# A nanobody against PurS, edit by edit

The starting design was a 125-residue nanobody that the modelling could not seat on its target with any confidence. That target was PurS, a subunit of phosphoribosylformylglycinamidine synthase from Actinomycetota. All structures and binding outcomes described here were computed, not measured.

Target sequence: MRVVVSITRKDGLSDPEGATTAKALRQLGYPVGEVHFGRTITLEVDAADAAAARAAATDMCTRLLANPVIEDFTVFVSEGEAVR

Starting nanobody: QVQLVESGGGLVQTGGSLRLSCAASGRTFSIKAIGWFRQAPGKEREFVSSIILKIGQTFYANSVKGRFTISRDNAKNTVYLQMNSLKAEDTAVYYCAAIVRRGYVLDTPEDYAYWGQGTQVTVSS

The two are predicted to dock like this:
Amino acid sequence: MRVVVSITRKDGLSDPEGATTAKALRQLGYPVGEVHFGRTITLEVDAADAAAARAAATDMCTRLLANPVIEDFTVFVSEGEAVR
Amino acid sequence: QVQLVESGGGLVQTGGSLRLSCAASGRTFSIKAIGWFRQAPGKEREFVSSIILKIGQTFYANSVKGRFTISRDNAKNTVYLQMNSLKAEDTAVYYCAAIVRRGYVLDTPEDYAYWGQGTQVTVSS
């Protein structure tokens, strides 16, 4: 099953890459507000069903893919087989 | 507390278009994602589309990809579902729903804490 994980910085925490990028864009004359950085991870999960894939991906995020101190994560299982 | 109100449903012929609106009120700053689900008579509620509000990332069920577009206005209190190339299979009650927790699954109804009352979409030949 294909899983998409989206990882972003927790609200209220500093985002040094975002802040630096926003400053640089303003110096170039672009009228930008806040800039936020994150990452998207697409992976195949060999699971019996969509519920198992979601549970595994959630565990992967908690244990490895996201830093729980500074990041939030979301999980999406593609193919429309979300619920049995 | 968050309240969600859908609008824009109605009767349309196949090949037609509708735009649904989801207006959020109350503690809207707590909303992490807004999604659309639909339920046809005799069927289970199914995921249609969702948007992560912080980053604007969008997700679609395979059955609507390329035909439906989820978006939001600059005020962030209203989310839209533009439905194009409508088919009879799209006939359902459409619900918007909101996630307010951290660490969530976008295509699972159980992670959505708040639900609208629904708007009927009927596609006829």

Residues are numbered sequentially along each chain, not by an antibody scheme. Edits always refer to the binder, and each candidate was made from the running best and compared with it.

## R102K+L106M+D107N

Flag on R102K+L106M+D107N: probably no change in predicted affinity. These CDR3 edits did yield a defined pose. Binder M106 lay against target T74 and formed a backbone hydrogen bond with target V75, while binder N107 rested on target F76 and bonded to the backbone of target V77. Binder K102 touched target D72 but sat near the like charge of target K10. The contacts did not explain the lack of a gain, and the starting design remained the running best.

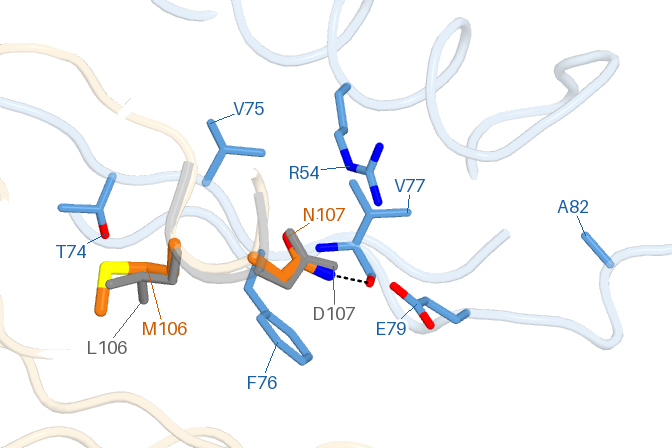
D107N and L106M near target R54 and T74 to V77, with old side chains in gray, new ones in orange and target residues in blue. Dashes in these pictures mark polar contacts in a single prediction; only those that persist from model to model count as bonds in the text.

## Q57P+L106M

Assessed Q57P+L106M. Predicted verdict: loss. Neither this candidate nor its parent had a reliable pose, so there were no contacts to compare. Proline removes a backbone NH and may have constrained CDR2, but its effect could not be separated from that of the CDR3 methionine. Both edits were dropped.

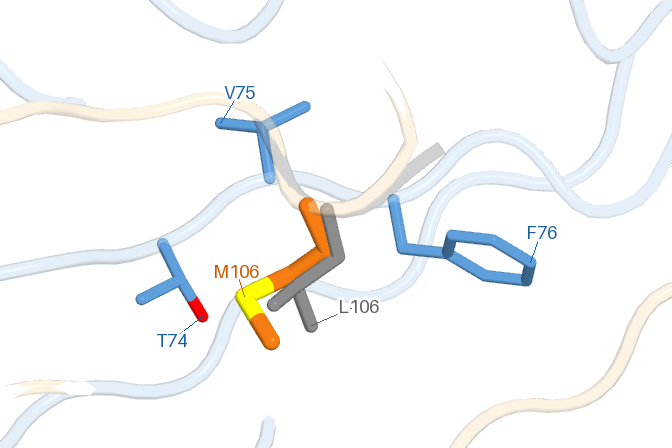
L106M beside target T74, V75 and F76.

## R102N

Variant R102N on the binder; predicted affinity rose sharply relative to the running best. The nanobody now settled into a pose, with N102 against target D72 and the following CDR3 residues paired along the target strand through F73 and V75. A short, neutral side chain may have been easier to fit near target K10, though the contact with D72 hardly explained so large a gain. R102N became the running best.

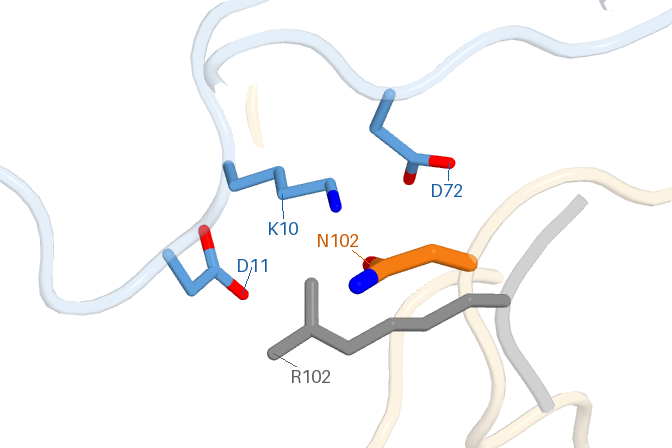
R102N near target K10, D11 and D72.

## N102I+D107S

Flag on N102I+D107S: a large predicted loss of affinity. Binder N102 had touched target D72, and binder D107 had lain against target R54 and F76, forming a salt bridge with the arginine. With a branched hydrocarbon at one position and no charge at the other, the pose became uncertain. This candidate alone could not apportion the loss, and it was discarded.

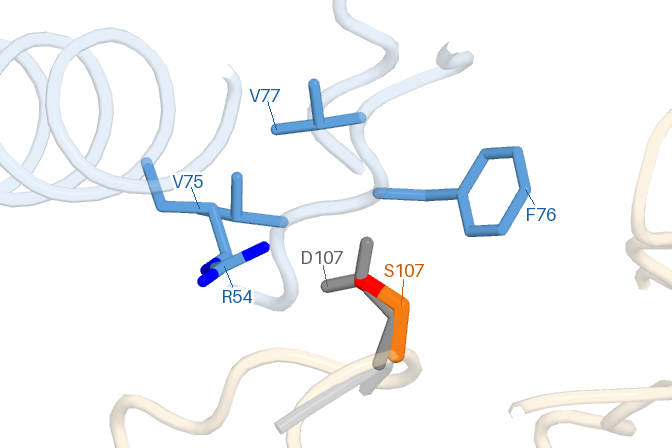
D107S among target R54, V75, F76 and V77.

## D107S

Assessed D107S alone. Predicted verdict: loss. Serine still touched target F76 but gave up the salt bridge to target R54. Binder T108 picked up a hydrogen bond to that arginine, apparently an incomplete substitute for the charge pair. The milder outcome suggested that N102I had added to the previous candidate's loss. Binder D107 was retained.

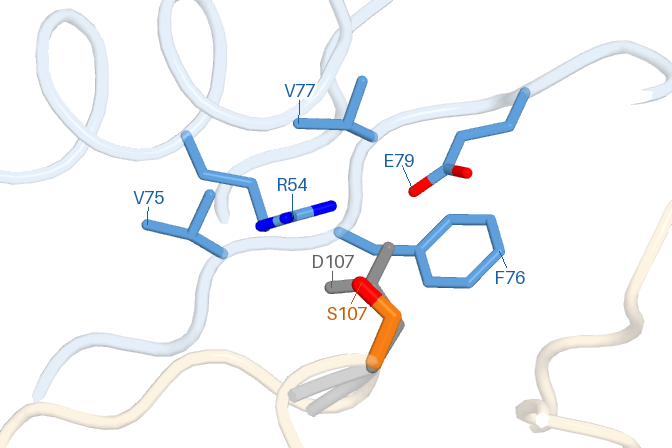
D107S with target R54, F76 and their neighbours.

## N102E

Variant N102E on the binder; predicted affinity roughly matched the running best. Glutamate kept the contact with target D72 and added a salt bridge to target K10, but it also brought its negative charge close to that of D72. Attraction and repulsion plausibly cancelled between these oppositely charged neighbours. Binder N102 stayed.

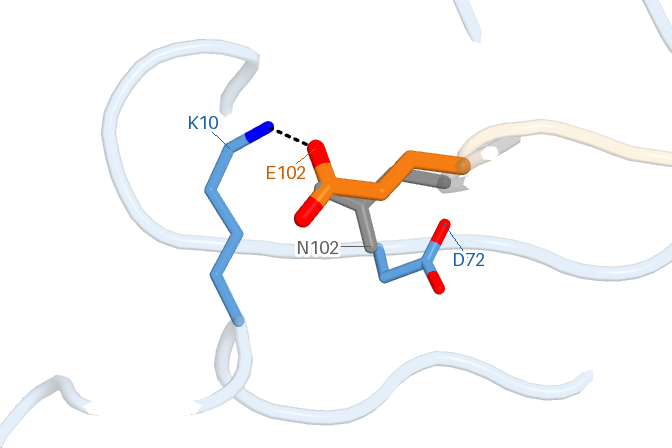
N102E with target K10 and D72.

## G103K+L106F

Flag on G103K+L106F: a steep drop in predicted affinity. Binder G103 had hydrogen-bonded to target D72 through its backbone. Binder L106 had covered target T74 and F76 while pairing its backbone with target V75. After the edits, no dependable pose remained. Either larger side chain might have crowded the paired strands, and neither was kept.

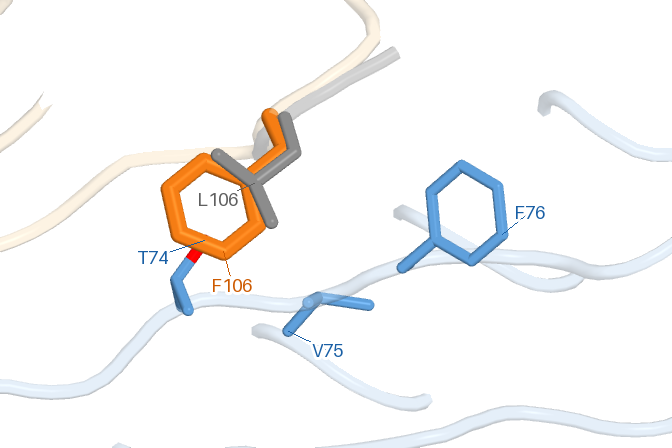
L106F beside target T74, V75 and F76.

## I55P+N102S+Y104L

Assessed I55P+N102S+Y104L. Predicted verdict: heavy loss. In the parent, CDR2 residue I55 touched target T8 and binder N102 touched target D72. Binder Y104 lay on target T74, with backbone hydrogen bonds to target F73 and V75. The candidate could not be placed reliably. With two loops altered at once, no single edit could be blamed, and all were dropped.

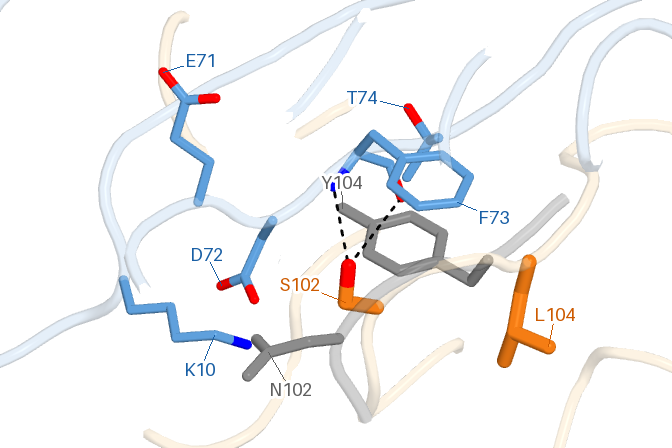
Y104L and N102S near target K10, D72, F73 and T74.

## Y104R+V105G

Variant Y104R+V105G on the binder; predicted affinity was about level with the running best. Binder R104 kept the backbone bond to target V75 but lost the one to F73 and the contact with T74. Binder G105 only grazed target R54 and V75, which valine had pressed against.

The interface rearranged around these losses. In CDR1, K32 moved its salt bridge from target D11 to D72, while binder Q57 bonded to target T40 and binder N102 to the backbone of target F73. Binder I52 left target T74, and binder G103 lost its bond to target D72. The exchanges seemed to balance, and the running best stood.

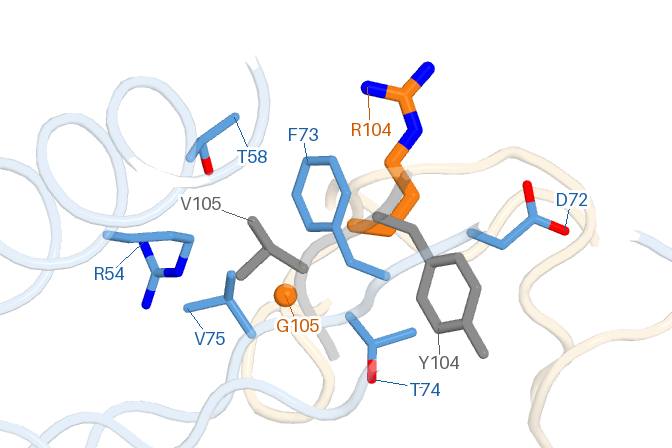
Y104R and V105G with target R54 and D72 to V75.

## K32P+Y104Q+D107S

Flag on K32P+Y104Q+D107S: a predicted loss of affinity. Two salt bridges disappeared, from binder K32 to target D11 and from binder D107 to target R54. Binder Q104 kept only its backbone bond to target V75, and binder I52 and G103 lost their holds on target T74 and D72. New hydrogen bonds, from binder N102 and G103 to target F73 and from binder T108 to target R54, apparently did not compensate. Since D107S had been unfavorable alone, the cost of the other edits was unclear. None was carried forward.

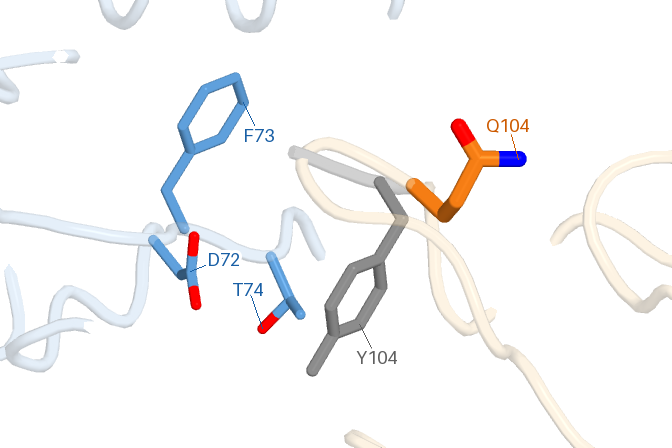
Y104Q beside target D72, F73 and T74.

## G103N+D107E

Assessed G103N+D107E. Predicted verdict: gain. Binder N103 traded glycine's bond to target D72 for contact with target F73 and a hydrogen bond to its backbone. Binder E107 preserved the salt bridge to target R54 and the contact with F76, and also reached V77, bonding to its backbone. Binder T108 came to rest on target R54, while binder L106 lost touch with target T74. The longer acid plausibly served both helix and strand, although the credit belonged to the pair. Both edits entered the running best.

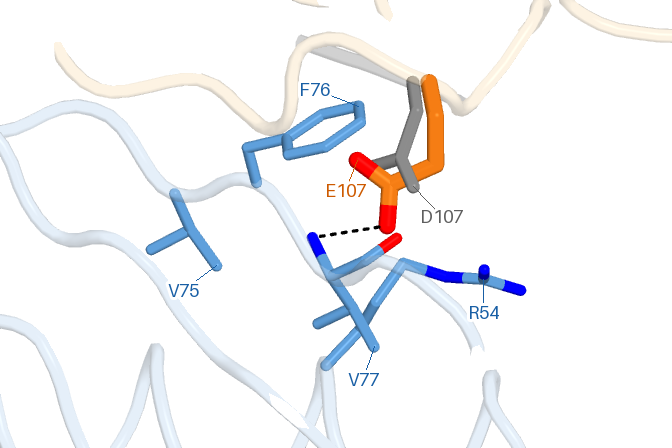
D107E among target R54, V75, F76 and V77.

## F59V+N103Y+L106M

Variant F59V+N103Y+L106M on the binder; predicted affinity fell far below the running best. CDR2 residue F59 had covered target V4 and F76, binder N103 had bonded to target F73, and binder L106 had engaged target V75 and F76. The candidate had no trustworthy pose. A bulky ring at position 103 might have obstructed strand pairing, but that edit was not tested alone. The set was discarded.

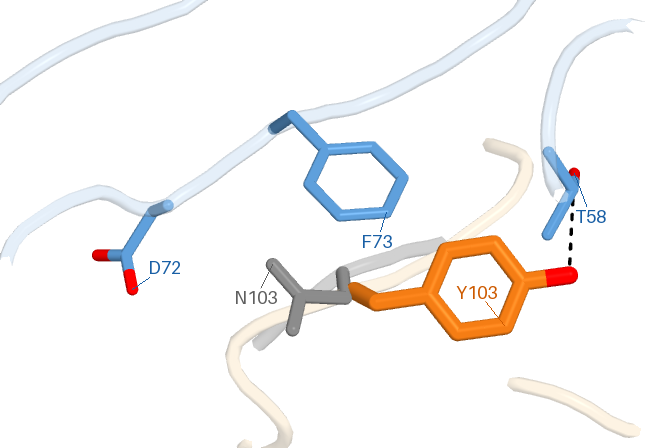
N103Y near target T58, D72 and F73.

## F59V

Flag on F59V alone: little expected effect on affinity. The smaller side chain lost target V4 but still touched F76. Meanwhile, binder Y104 gained a hydrogen bond to target T74, and binder L106 regained contact with it. The aromatic ring thus appeared dispensable, which pointed to N103Y, L106M or the combination as the source of the preceding loss. The running best kept F59.

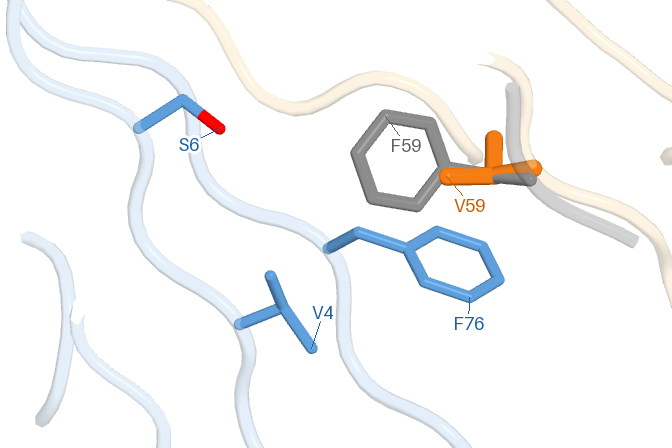
F59V near target V4, S6 and F76.

## N102R+P109E

Assessed N102R+P109E. Predicted verdict: neutral. Binder R102 kept the contact with target D72 and added a salt bridge to it, but approached the positive charge of target K10, mirroring the compromise seen with glutamate. Binder position 109 made no lasting contact before or after. The arginine of the starting design was apparently tolerable in this altered loop, so charge alone could not account for the earlier gain from removing it. Neither edit was adopted.

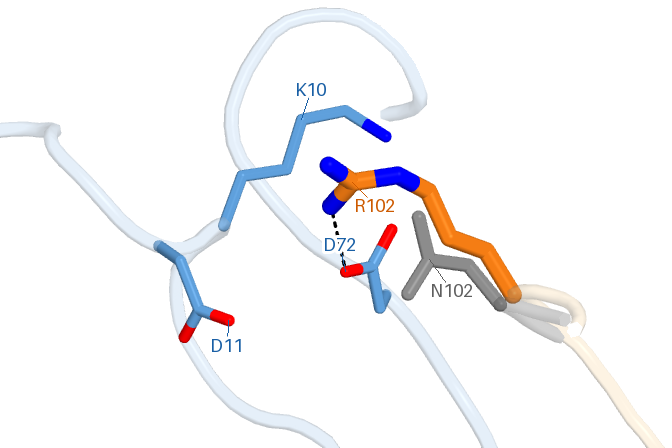
N102R near target K10, D11 and D72.

## N102R+T108V+D111E

Variant N102R+T108V+D111E on the binder; predicted affinity increased relative to the running best. Binder R102 again bridged to target D72 while lying close to K10. Binder V108 rested on target R54 as threonine had, and binder position 111 had no persistent contact as either acid. Valine may have suited the hydrocarbon part of the target arginine, but the contacts did not clearly explain the gain. All three edits were carried forward, restoring the original R102.

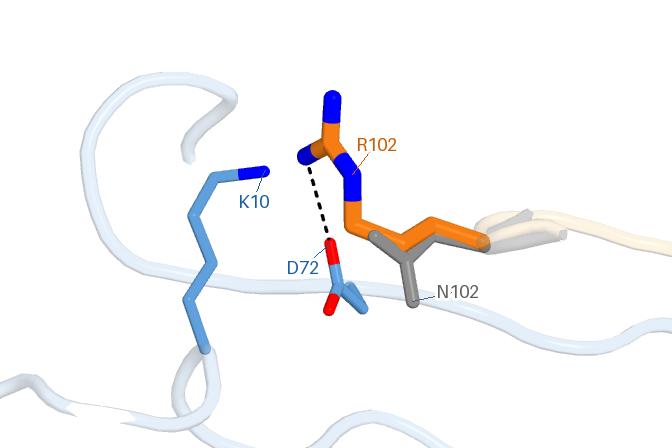
N102R with target K10 and D72.

## Y104H+L106I

Flag on Y104H+L106I: a predicted gain in affinity. Binder H104 preserved the backbone bonds to target F73 and V75 and the contact with T74, and added a hydrogen bond to that threonine. Binder I106 kept its backbone bond to target V75 and covered both T74 and F76, where leucine had touched only F76. In CDR2, binder K54 gained contact with target H36. A compact polar ring and a strand-favoring, beta-branched residue plausibly improved the fit together. The candidate became the running best.

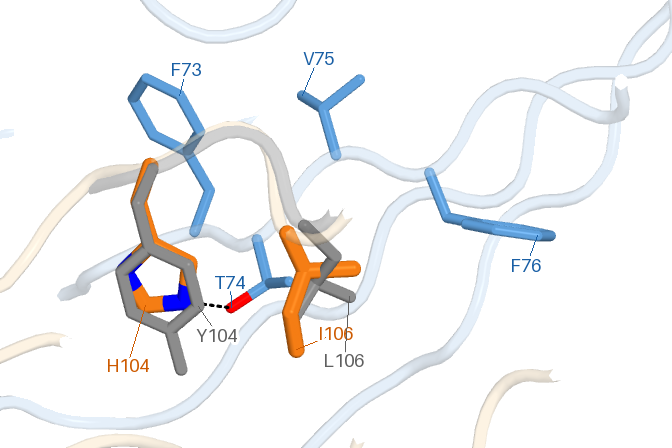
Y104H and L106I along target F73 to F76.

## The final design

The last candidate was the best overall, with a confidently modelled interface and predicted binding far better than that of the start. Its net edits were G103N+Y104H+L106I+D107E+T108V+D111E, all in CDR3.

Final nanobody: QVQLVESGGGLVQTGGSLRLSCAASGRTFSIKAIGWFRQAPGKEREFVSSIILKIGQTFYANSVKGRFTISRDNAKNTVYLQMNSLKAEDTAVYYCAAIVRRNHVIEVPEEYAYWGQGTQVTVSS

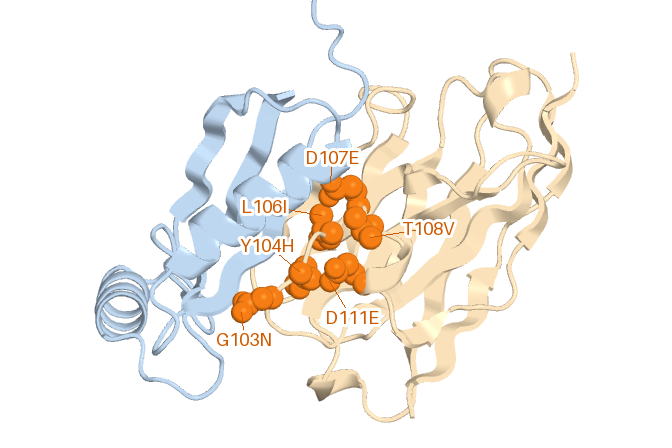
The whole final complex, with the target in pale blue, the binder in pale orange and side chains that differ from the start as orange spheres.

## What the predictions favored against PurS

The predictions favored a CDR3 running along target D72 to V77, secured by backbone hydrogen bonds from binder positions 104 and 106. The preferred side chains were a small amide at binder 103, a hydrogen-bonding ring at 104 and a branched aliphatic residue at 106, over target T74 and F76. An acid at binder 107 paired with the target's helical R54, which binder V105 and V108 also touched. Binder position 102, near target K10 and D72, accepted neutral or charged polar residues depending on the rest of the loop.

Other parts of the binder supported this core. Its K32 and K54 formed salt bridges with target D11, its I52 and I55 touched target T74 and T8, and its Q57 bonded to target S6. Framework F47 and CDR2 F59 lay against target F76, although valine was tolerated at binder 59.

The clearest thing to avoid was giving up the acid at binder 107 for serine. Isoleucine at 102, large side chains at 103, phenylalanine at 106 and prolines in CDR1 or CDR2 also accompanied predicted losses, but only in combinations, so those warnings were less certain.